# Editing a nanobody against a bacterial metallopeptidase family protein

The target is a bacterial metallopeptidase family protein: MKVDEILEFFRDVIDKTISNLPKDLKDKIQNLEFIILDYPTEDFLESNGLKNQTLLGLYVGVPLNKRGANYNWVLPDRIYIFMQPIIYFANLERIPVEEKIRKVVLHEIGHYFGMGEDDLRLPCCLT

The starting nanobody, numbered sequentially along its chain, is: QVQLVESGGGSVQAGGSLRLSCAASGNIGSFLVMGWFRQGPGKEREGVASIYILEGGTYYTDSVKGRFTISQDNAKNTIYLQMNSLKPEDTAMYFCAGRTPSGGGSVPELGFQYWGRGTQVTVSS

Backbone model:
């Protein structure tokens, strides 16, 4: 009931964020799935040097600008969106949850396009 | 570093079943994706099945959909490939692979940094 409503809200904000992208960028999004989870796992955080930290989002894939001509095994790219960390930090920052979701989604889409950072496989710490 | 060790290969007649195992020396919870690849004689290595460790999503190449099932057992640090209704075309060396977050700019082989040595599967008609 509450979880289903929060999930639907996150889905709606994600969909709106994508629909508002410039047409040139929107047309380049292919084979990309958004996965909404409550939290990152403790195993993942600890194994990647993030103990006592959290993640708001995580891109998993090969950015468009780094795909070679022989990119043949086509797993869907994934962007993980972590609901509870996003809600927590939106409240801490005193901004609307919708705005925090949008910022996280845009940040992770930036990784999909290969924008901004050389370490494109590690989550960006938004906290 | 994490080591991946495959087992469960062997010879079977067409229509038979095999279950492959891939045991990791470390915690598989550190991986983003794990999967199975295969390489037949004179062929390039191809993806067979993958599992996204964070949430259990699975993907299969078309030729194995409905016949093969990938699964994970985090307590045993192991992934499995259940192969049913085997065909001679499934004959190959099967490799386990794992993807972790990359620390640098290089794209790893087929998107995976860790590879096992492989286990042979032979399907006779």
């Amino acid at each position: 009931m509450k979880v289903d409503e929060i999930l639907e809200f996150f889905r709606d904000v994600i969909d709106k964020t994508i629909s508002n992208l410039p047409k040139d960028l929107k047309d380049k999004i292919q084979n990309l799935e958004f996965i909404i989870l409550d939290y990152p796992t403790e195993d993942f955080l600890e194994s990647n040097g993030l103990k006592n930290q959290t993640l708001l989002g995580l891109y998993v894939g090969v950015p468009l600008n780094k795909r070679g001509a022989n990119y043949n095994w086509v797993l869907p790219d994934r962007i993980y969106i972590f609901m509870q960390p996003i809600i927590y930090f939106a409240n801490l920052e005193r901004i609307p949850v919708e705005e925090k979701i949008r910022k996280v989604v845009l940040h992770e889409i930036g990784h999909y396009f290969g924008m901004g950072e050389d370490d494109l496989r590690l989550p960006c710490c938004l906290t | 570093q994490v080591q991946l060790v495959e087992s469960g290969g062997g010879s079977v007649q067409a229509g038979g079943s095999l279950r492959l195992s891939c045991a990791a020396s470390g915690n598989i919870g550190s991986f983003l994706v794990m999967g199975w690849f295969r390489q037949g004689p004179g062929k390039e290595r191809e993806g067979v099945a993958s599992i996204y460790i964070l949430e259990g999503g699975t993907y299969y190449t078309d030729s194995v959909k409905g016949r093969f099932t990938i699964s994970q057992d985090n307590a045993k640090n192991t992934i499995y490939l259940q192969m049913n209704s085997l065909k001679p075309e499934d004959t190959a060396m099967y490799f386990c692979a794992g993807r972790t977050p990359s620390g640098g700019g290089s794209v790893p082989e087929l998107g995976f940094q860790y590879w096992g040595r492989g286990t042979q599967v032979t399907v006779s008609s």

All structures and binding outcomes described here are computed predictions, not measurements.

## Step 1: R99Y+G105T

Predicted affinity falls sharply with R99Y+G105T. In the binder's CDR3, Arg99 only grazes target Val60, Gly61 and Leu75, while Gly105 brushes target Lys66. Such faint contacts do not explain the loss, and the variant cannot be placed reliably on the target. The starting design remains the parent sequence.

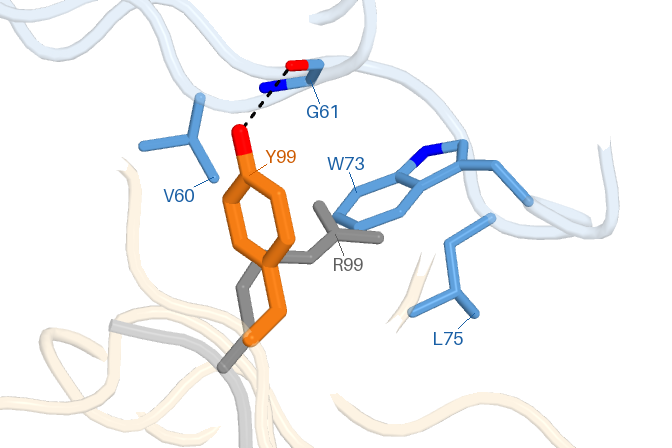
R99Y near target Val60, Gly61, Trp73 and Leu75, with the old side chain gray, the new one orange and target residues blue. Throughout, dashed lines are the polar contacts of just the one model drawn; the text counts only contacts that most of the models share.

## Step 2: G57L+V107L

G57L+V107L sends predicted affinity far down and is discarded. In the parent sequence, CDR2's Gly57 skims target Arg78, and CDR3's Val107 rests on target Val62. Either leucine might be too bulky for its site, though there is no dependable model of the complex to check.

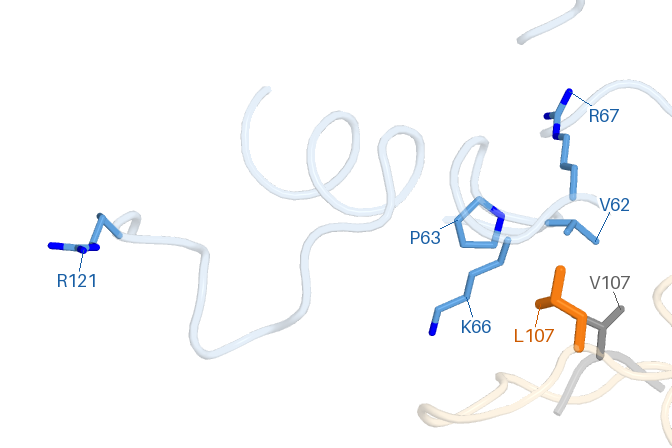
V107L near target Val62, Pro63, Lys66 and Arg67.

## Step 3: Y52T+L54V

With Y52T+L54V, predicted affinity falls steeply, so the parent sequence stands. In CDR2, Tyr52 had hydrogen-bonded to the backbone of target Pro76 and leaned on target Arg78, while Leu54 lay against target Phe44 and Tyr80. Shorter, beta-branched side chains may fail to reach these partners, and no convincing binding mode emerges.

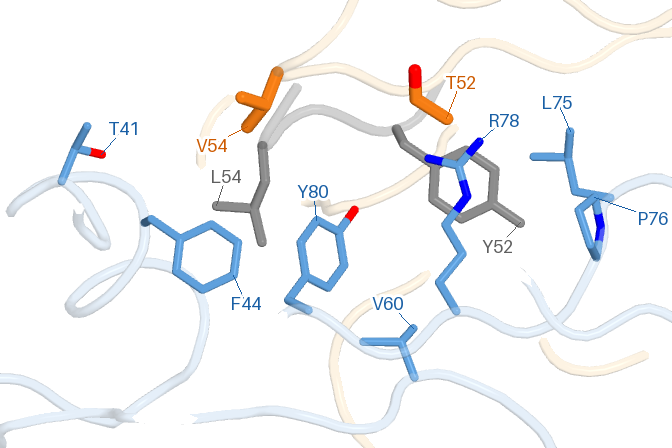
Y52T+L54V with target Phe44, Pro76, Arg78 and Tyr80.

## Step 4: Y52S+L54T+Y59N+G103V

Y52S+L54T+Y59N+G103V brings a large fall in predicted affinity and is dropped. CDR2 positions 52 and 54 shrink again, and binder Tyr59 loses the ring that covered target Leu75 and Pro76. CDR3's Gly103 had no consistent partner. Removing so much nonpolar surface is a plausible cause, but the variant's placement is uncertain.

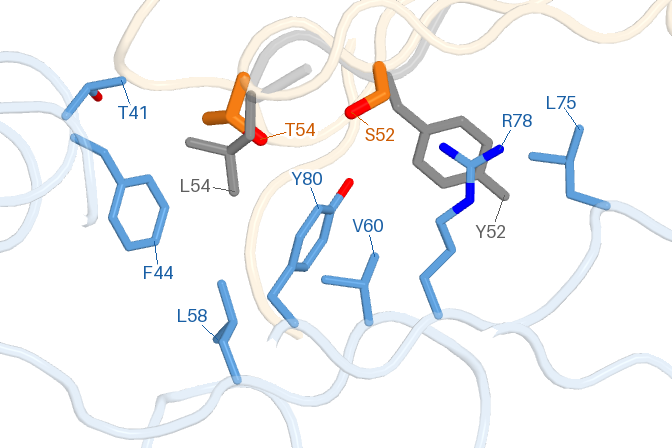
Y52S+L54T laid onto the parent's pose, near target Phe44, Val60, Arg78 and Tyr80.

## Step 5: V33A+Y52F+G57S+P108Y

Predicted affinity falls far under V33A+Y52F+G57S+P108Y, and none is kept. Binder position 52 loses the hydroxyl that bonded to target Pro76. CDR1's Val33 had only grazed target Val60 and Leu75, binder Gly57 was similarly peripheral, and CDR3's Pro108 made no lasting contact. With four edits and no trustworthy structure, the cause stays open.

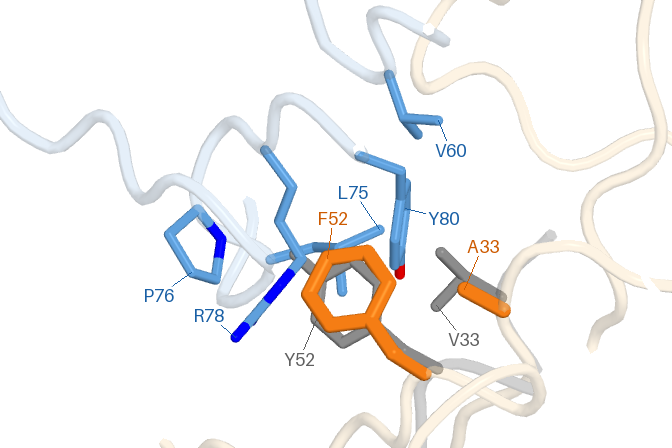
V33A+Y52F beside target Val60, Leu75, Pro76 and Arg78.

## Step 6: S30R+Y52F

S30R+Y52F raises predicted affinity and becomes the parent sequence. In CDR1, Ser30 had touched target Ser47; Arg30 instead makes a backbone hydrogen bond with target Asn48. Binder Phe52 gives up the bond to target Pro76 but lays its ring against target Val60 and Arg78, suggesting that the ring matters more than the hydroxyl.

Elsewhere, binder Tyr59 and Arg99 gain hydrogen bonds to the backbones of target Val74 and Gly61, respectively. Neither edit can take sole credit, but Phe52, also present in step 5, is evidently tolerated in this company.

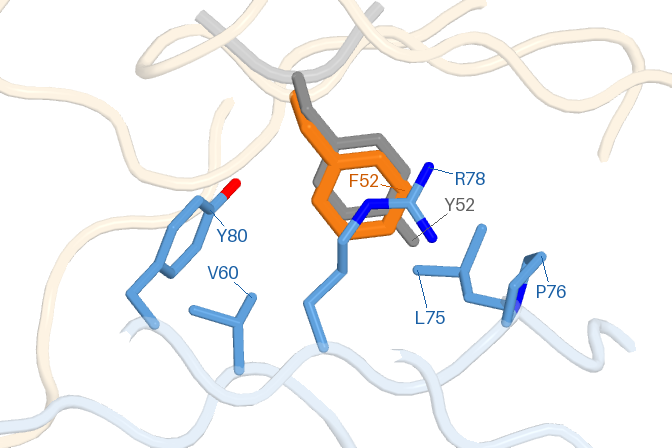
Y52F among target Val60, Leu75, Pro76 and Arg78.

## Step 7: G29P+L32F

After G29P+L32F, predicted affinity falls heavily, and the parent sequence stays. In CDR1, Gly29 had skirted target Asp43 and Phe44, while Leu32 nestled among target Phe44, Leu58 and Val60. Phenylalanine may overfill that hydrophobic patch, or proline may distort the loop; no reliable complex is available to distinguish them.

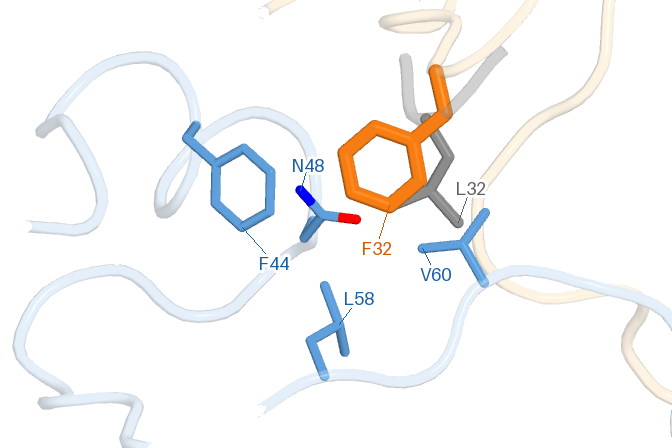
L32F with target Phe44, Asn48, Leu58 and Val60.

## Step 8: E55L+R99K

A steep fall in predicted affinity follows E55L+R99K, which is set aside. CDR2's Glu55 had formed a salt bridge with target Arg78 and a hydrogen bond with target Tyr80, and a leucine side chain can make neither. Lysine preserves the charge at binder position 99 but may miss arginine's bond to target Gly61. The lost carboxylate is a likely contributor, although the variant's orientation is unresolved.

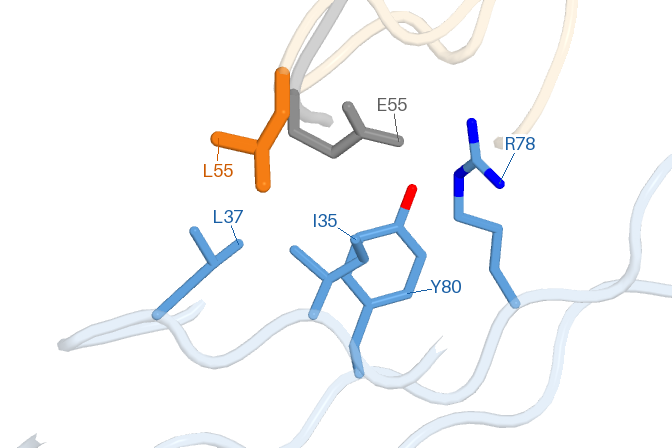
E55L laid onto the parent's pose, beside target Ile35, Leu37, Arg78 and Tyr80.

## Step 9: F52Y+E55D+R99A+F112L

Predicted affinity holds about level with F52Y+E55D+R99A+F112L, leaving the parent sequence in place. In a shifted pose, binder Tyr52 regains its bond to target Pro76, and binder Asp55 keeps the salt bridge to target Arg78 and the bond to target Tyr80. In CDR3, Ala99 loses the bond to target Gly61, and Leu112 lets go of target Leu75. Binder Val33 meanwhile meets target Trp73, so gains and losses may cancel.

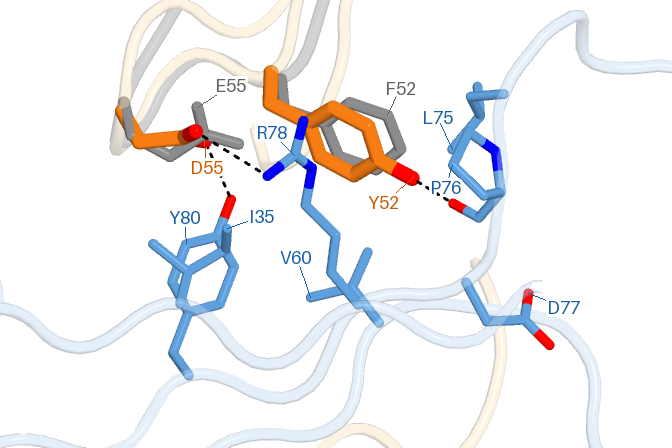
F52Y+E55D with target Ile35, Pro76, Arg78 and Tyr80.

## Step 10: G29R+V107R

G29R+V107R makes predicted affinity fall sharply and is not carried forward. Binder position 29 lies near target Asp43, a conceivable partner for arginine, whereas position 107 trades a compact hydrophobe against target Val62 for a long, charged chain. Bulk or charge at either site could be responsible, as the variant settles into no credible pose.

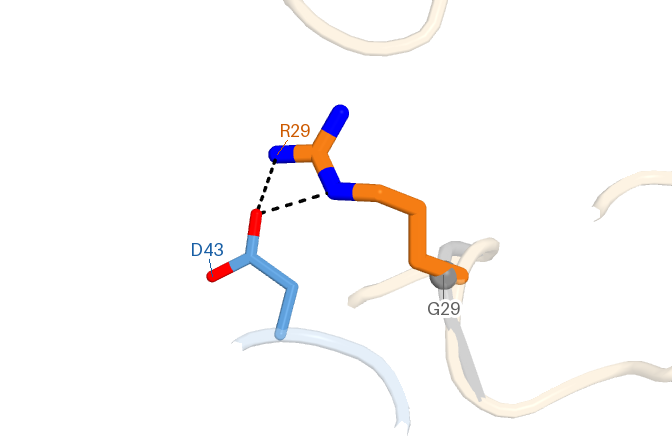
G29R near target Asp43.

## Step 11: G29Q+E55D

Predicted affinity rises with G29Q+E55D, and both join the parent sequence. Where glycine hardly reached, binder Gln29 lies against target Asp43 and hydrogen-bonds to it, as suits an amide beside a carboxylate. Binder Asp55 preserves glutamate's contacts with target Ile35, Arg78 and Tyr80, while binder Tyr59 releases target Val74. The new CDR1 contact may explain the rise, but the shorter acid could also help.

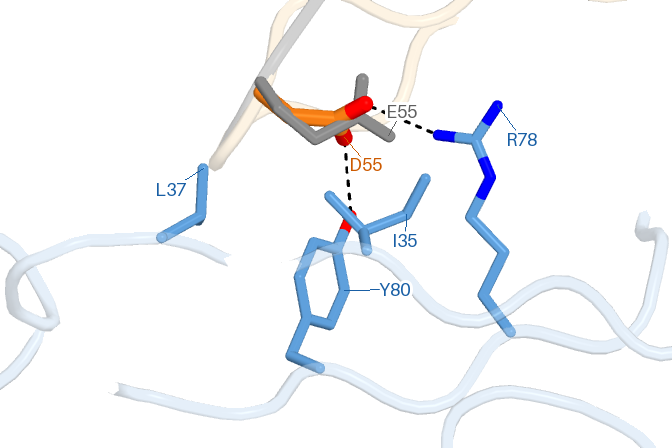
E55D beside target Ile35, Leu37, Arg78 and Tyr80.

## Step 12: S50A+P108L

S50A+P108L leaves predicted affinity essentially unchanged, so the parent sequence is retained. CDR2 position 50 exchanges a hydrogen bond to the backbone of target Val74 for nonpolar contact with target Trp73 and Leu75, perhaps an even trade. The binder shifts, bringing its framework Phe37 against target Trp73. In CDR3, Leu108, like proline before it, finds no steady partner.

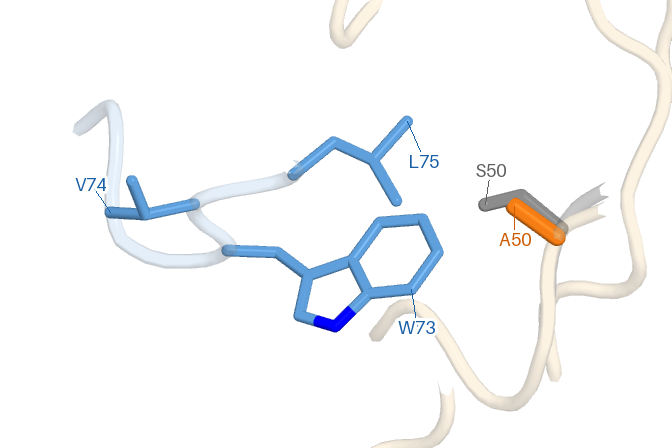
S50A with target Trp73, Val74 and Leu75.

## Step 13: S50A+T58A+G104S+P108L

With S50A+T58A+G104S+P108L, predicted affinity rises, and all four enter the parent sequence. Binder Ala50 again meets target Trp73 and Leu75. The pose shifts, and this time binder Leu108 tucks against target Phe44, Asn48 and Leu58, its backbone hydrogen-bonding to the target strand at Tyr59 and Gly61. Binder Arg30 gains a salt bridge to target Glu46, while binder Leu32 leaves target Phe44 and Leu58.

Only T58A in CDR2 and G104S in CDR3 distinguish this variant from step 12, yet neither position steadily contacts the target. One or both may act indirectly through loop shape.

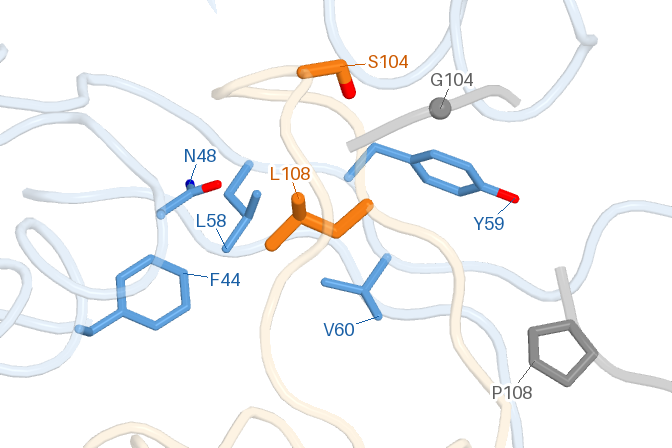
G104S+P108L near target Phe44, Asn48, Leu58 and Tyr59, with the old binder laid onto the new pose.

## Step 14: R30K+G105Y

Predicted affinity falls a long way with R30K+G105Y, and neither is kept. Despite its charge, binder Lys30 loses the salt bridge to target Glu46. Binder Gly105 had made a backbone hydrogen bond with target Asn48; tyrosine instead reaches target Tyr59 and His111. The binder moves, breaking the bonds from its Asn27 to target Asp43 and from its Ser106 to target Tyr59. These losses appear to outweigh the added aromatic contact.

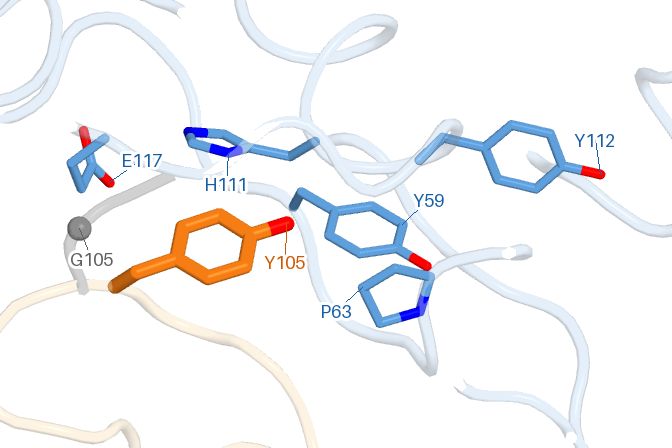
G105Y near target Tyr59 and His111, with the old binder laid onto the new pose.

## Step 15: Q29G+E109G

Q29G+E109G lowers predicted affinity, and the parent sequence stands. Binder position 29 loses most of its contact with target Asp43, while CDR3's Glu109 had only brushed target Gly61 and Lys66. As the pose shifts, binder Arg30 loses its links to target Glu46 and Ser47. Either glycine might loosen its loop.

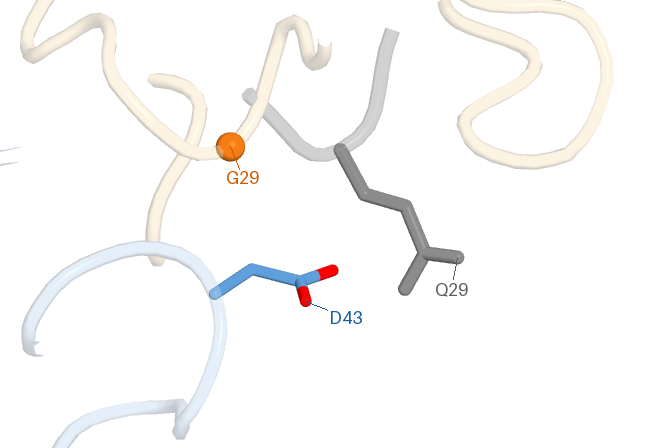
Q29G beside target Asp43.

## The resulting design and the target's preferences

The best design comes from step 13 and carries G29Q+S30R+S50A+Y52F+E55D+T58A+G104S+P108L. Its predicted affinity is far above the start's, though its modelled interface is only moderately certain.

Its sequence is: QVQLVESGGGSVQAGGSLRLSCAASGNIQRFLVMGWFRQGPGKEREGVAAIFILDGGAYYTDSVKGRFTISQDNAKNTIYLQMNSLKPEDTAMYFCAGRTPSGSGSVLELGFQYWGRGTQVTVSS

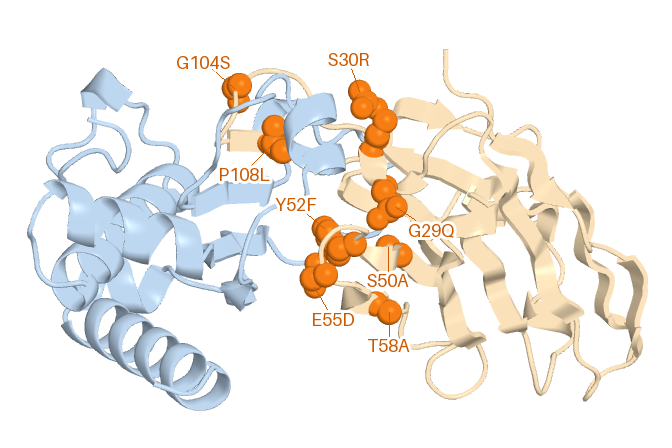
The final complex, with the target pale blue, the binder pale orange and side chains that differ from the start as orange spheres.

In CDR1, the predictions favor polar Asn27 and Gln29 with positive Arg30, facing the target helix that bears Asp43 and Glu46. In CDR2, they favor an acid at 55 for target Arg78 and Tyr80, aromatic rings at 52 and 59 around target Leu75 and Arg78, and leucine at 54 against target Phe44 and Tyr80. In CDR3, they favor a loop whose backbone at 106, 108 and 110 pairs with target Tyr59 and Gly61, with hydrophobic Leu108 reaching target Phe44 and Leu58.

The predictions disfavor variants that shrink binder positions 52 and 54, remove the charge at 55, or add bulk at 32, 105 or 107. Every such edit came with others, so these cautions remain inferences.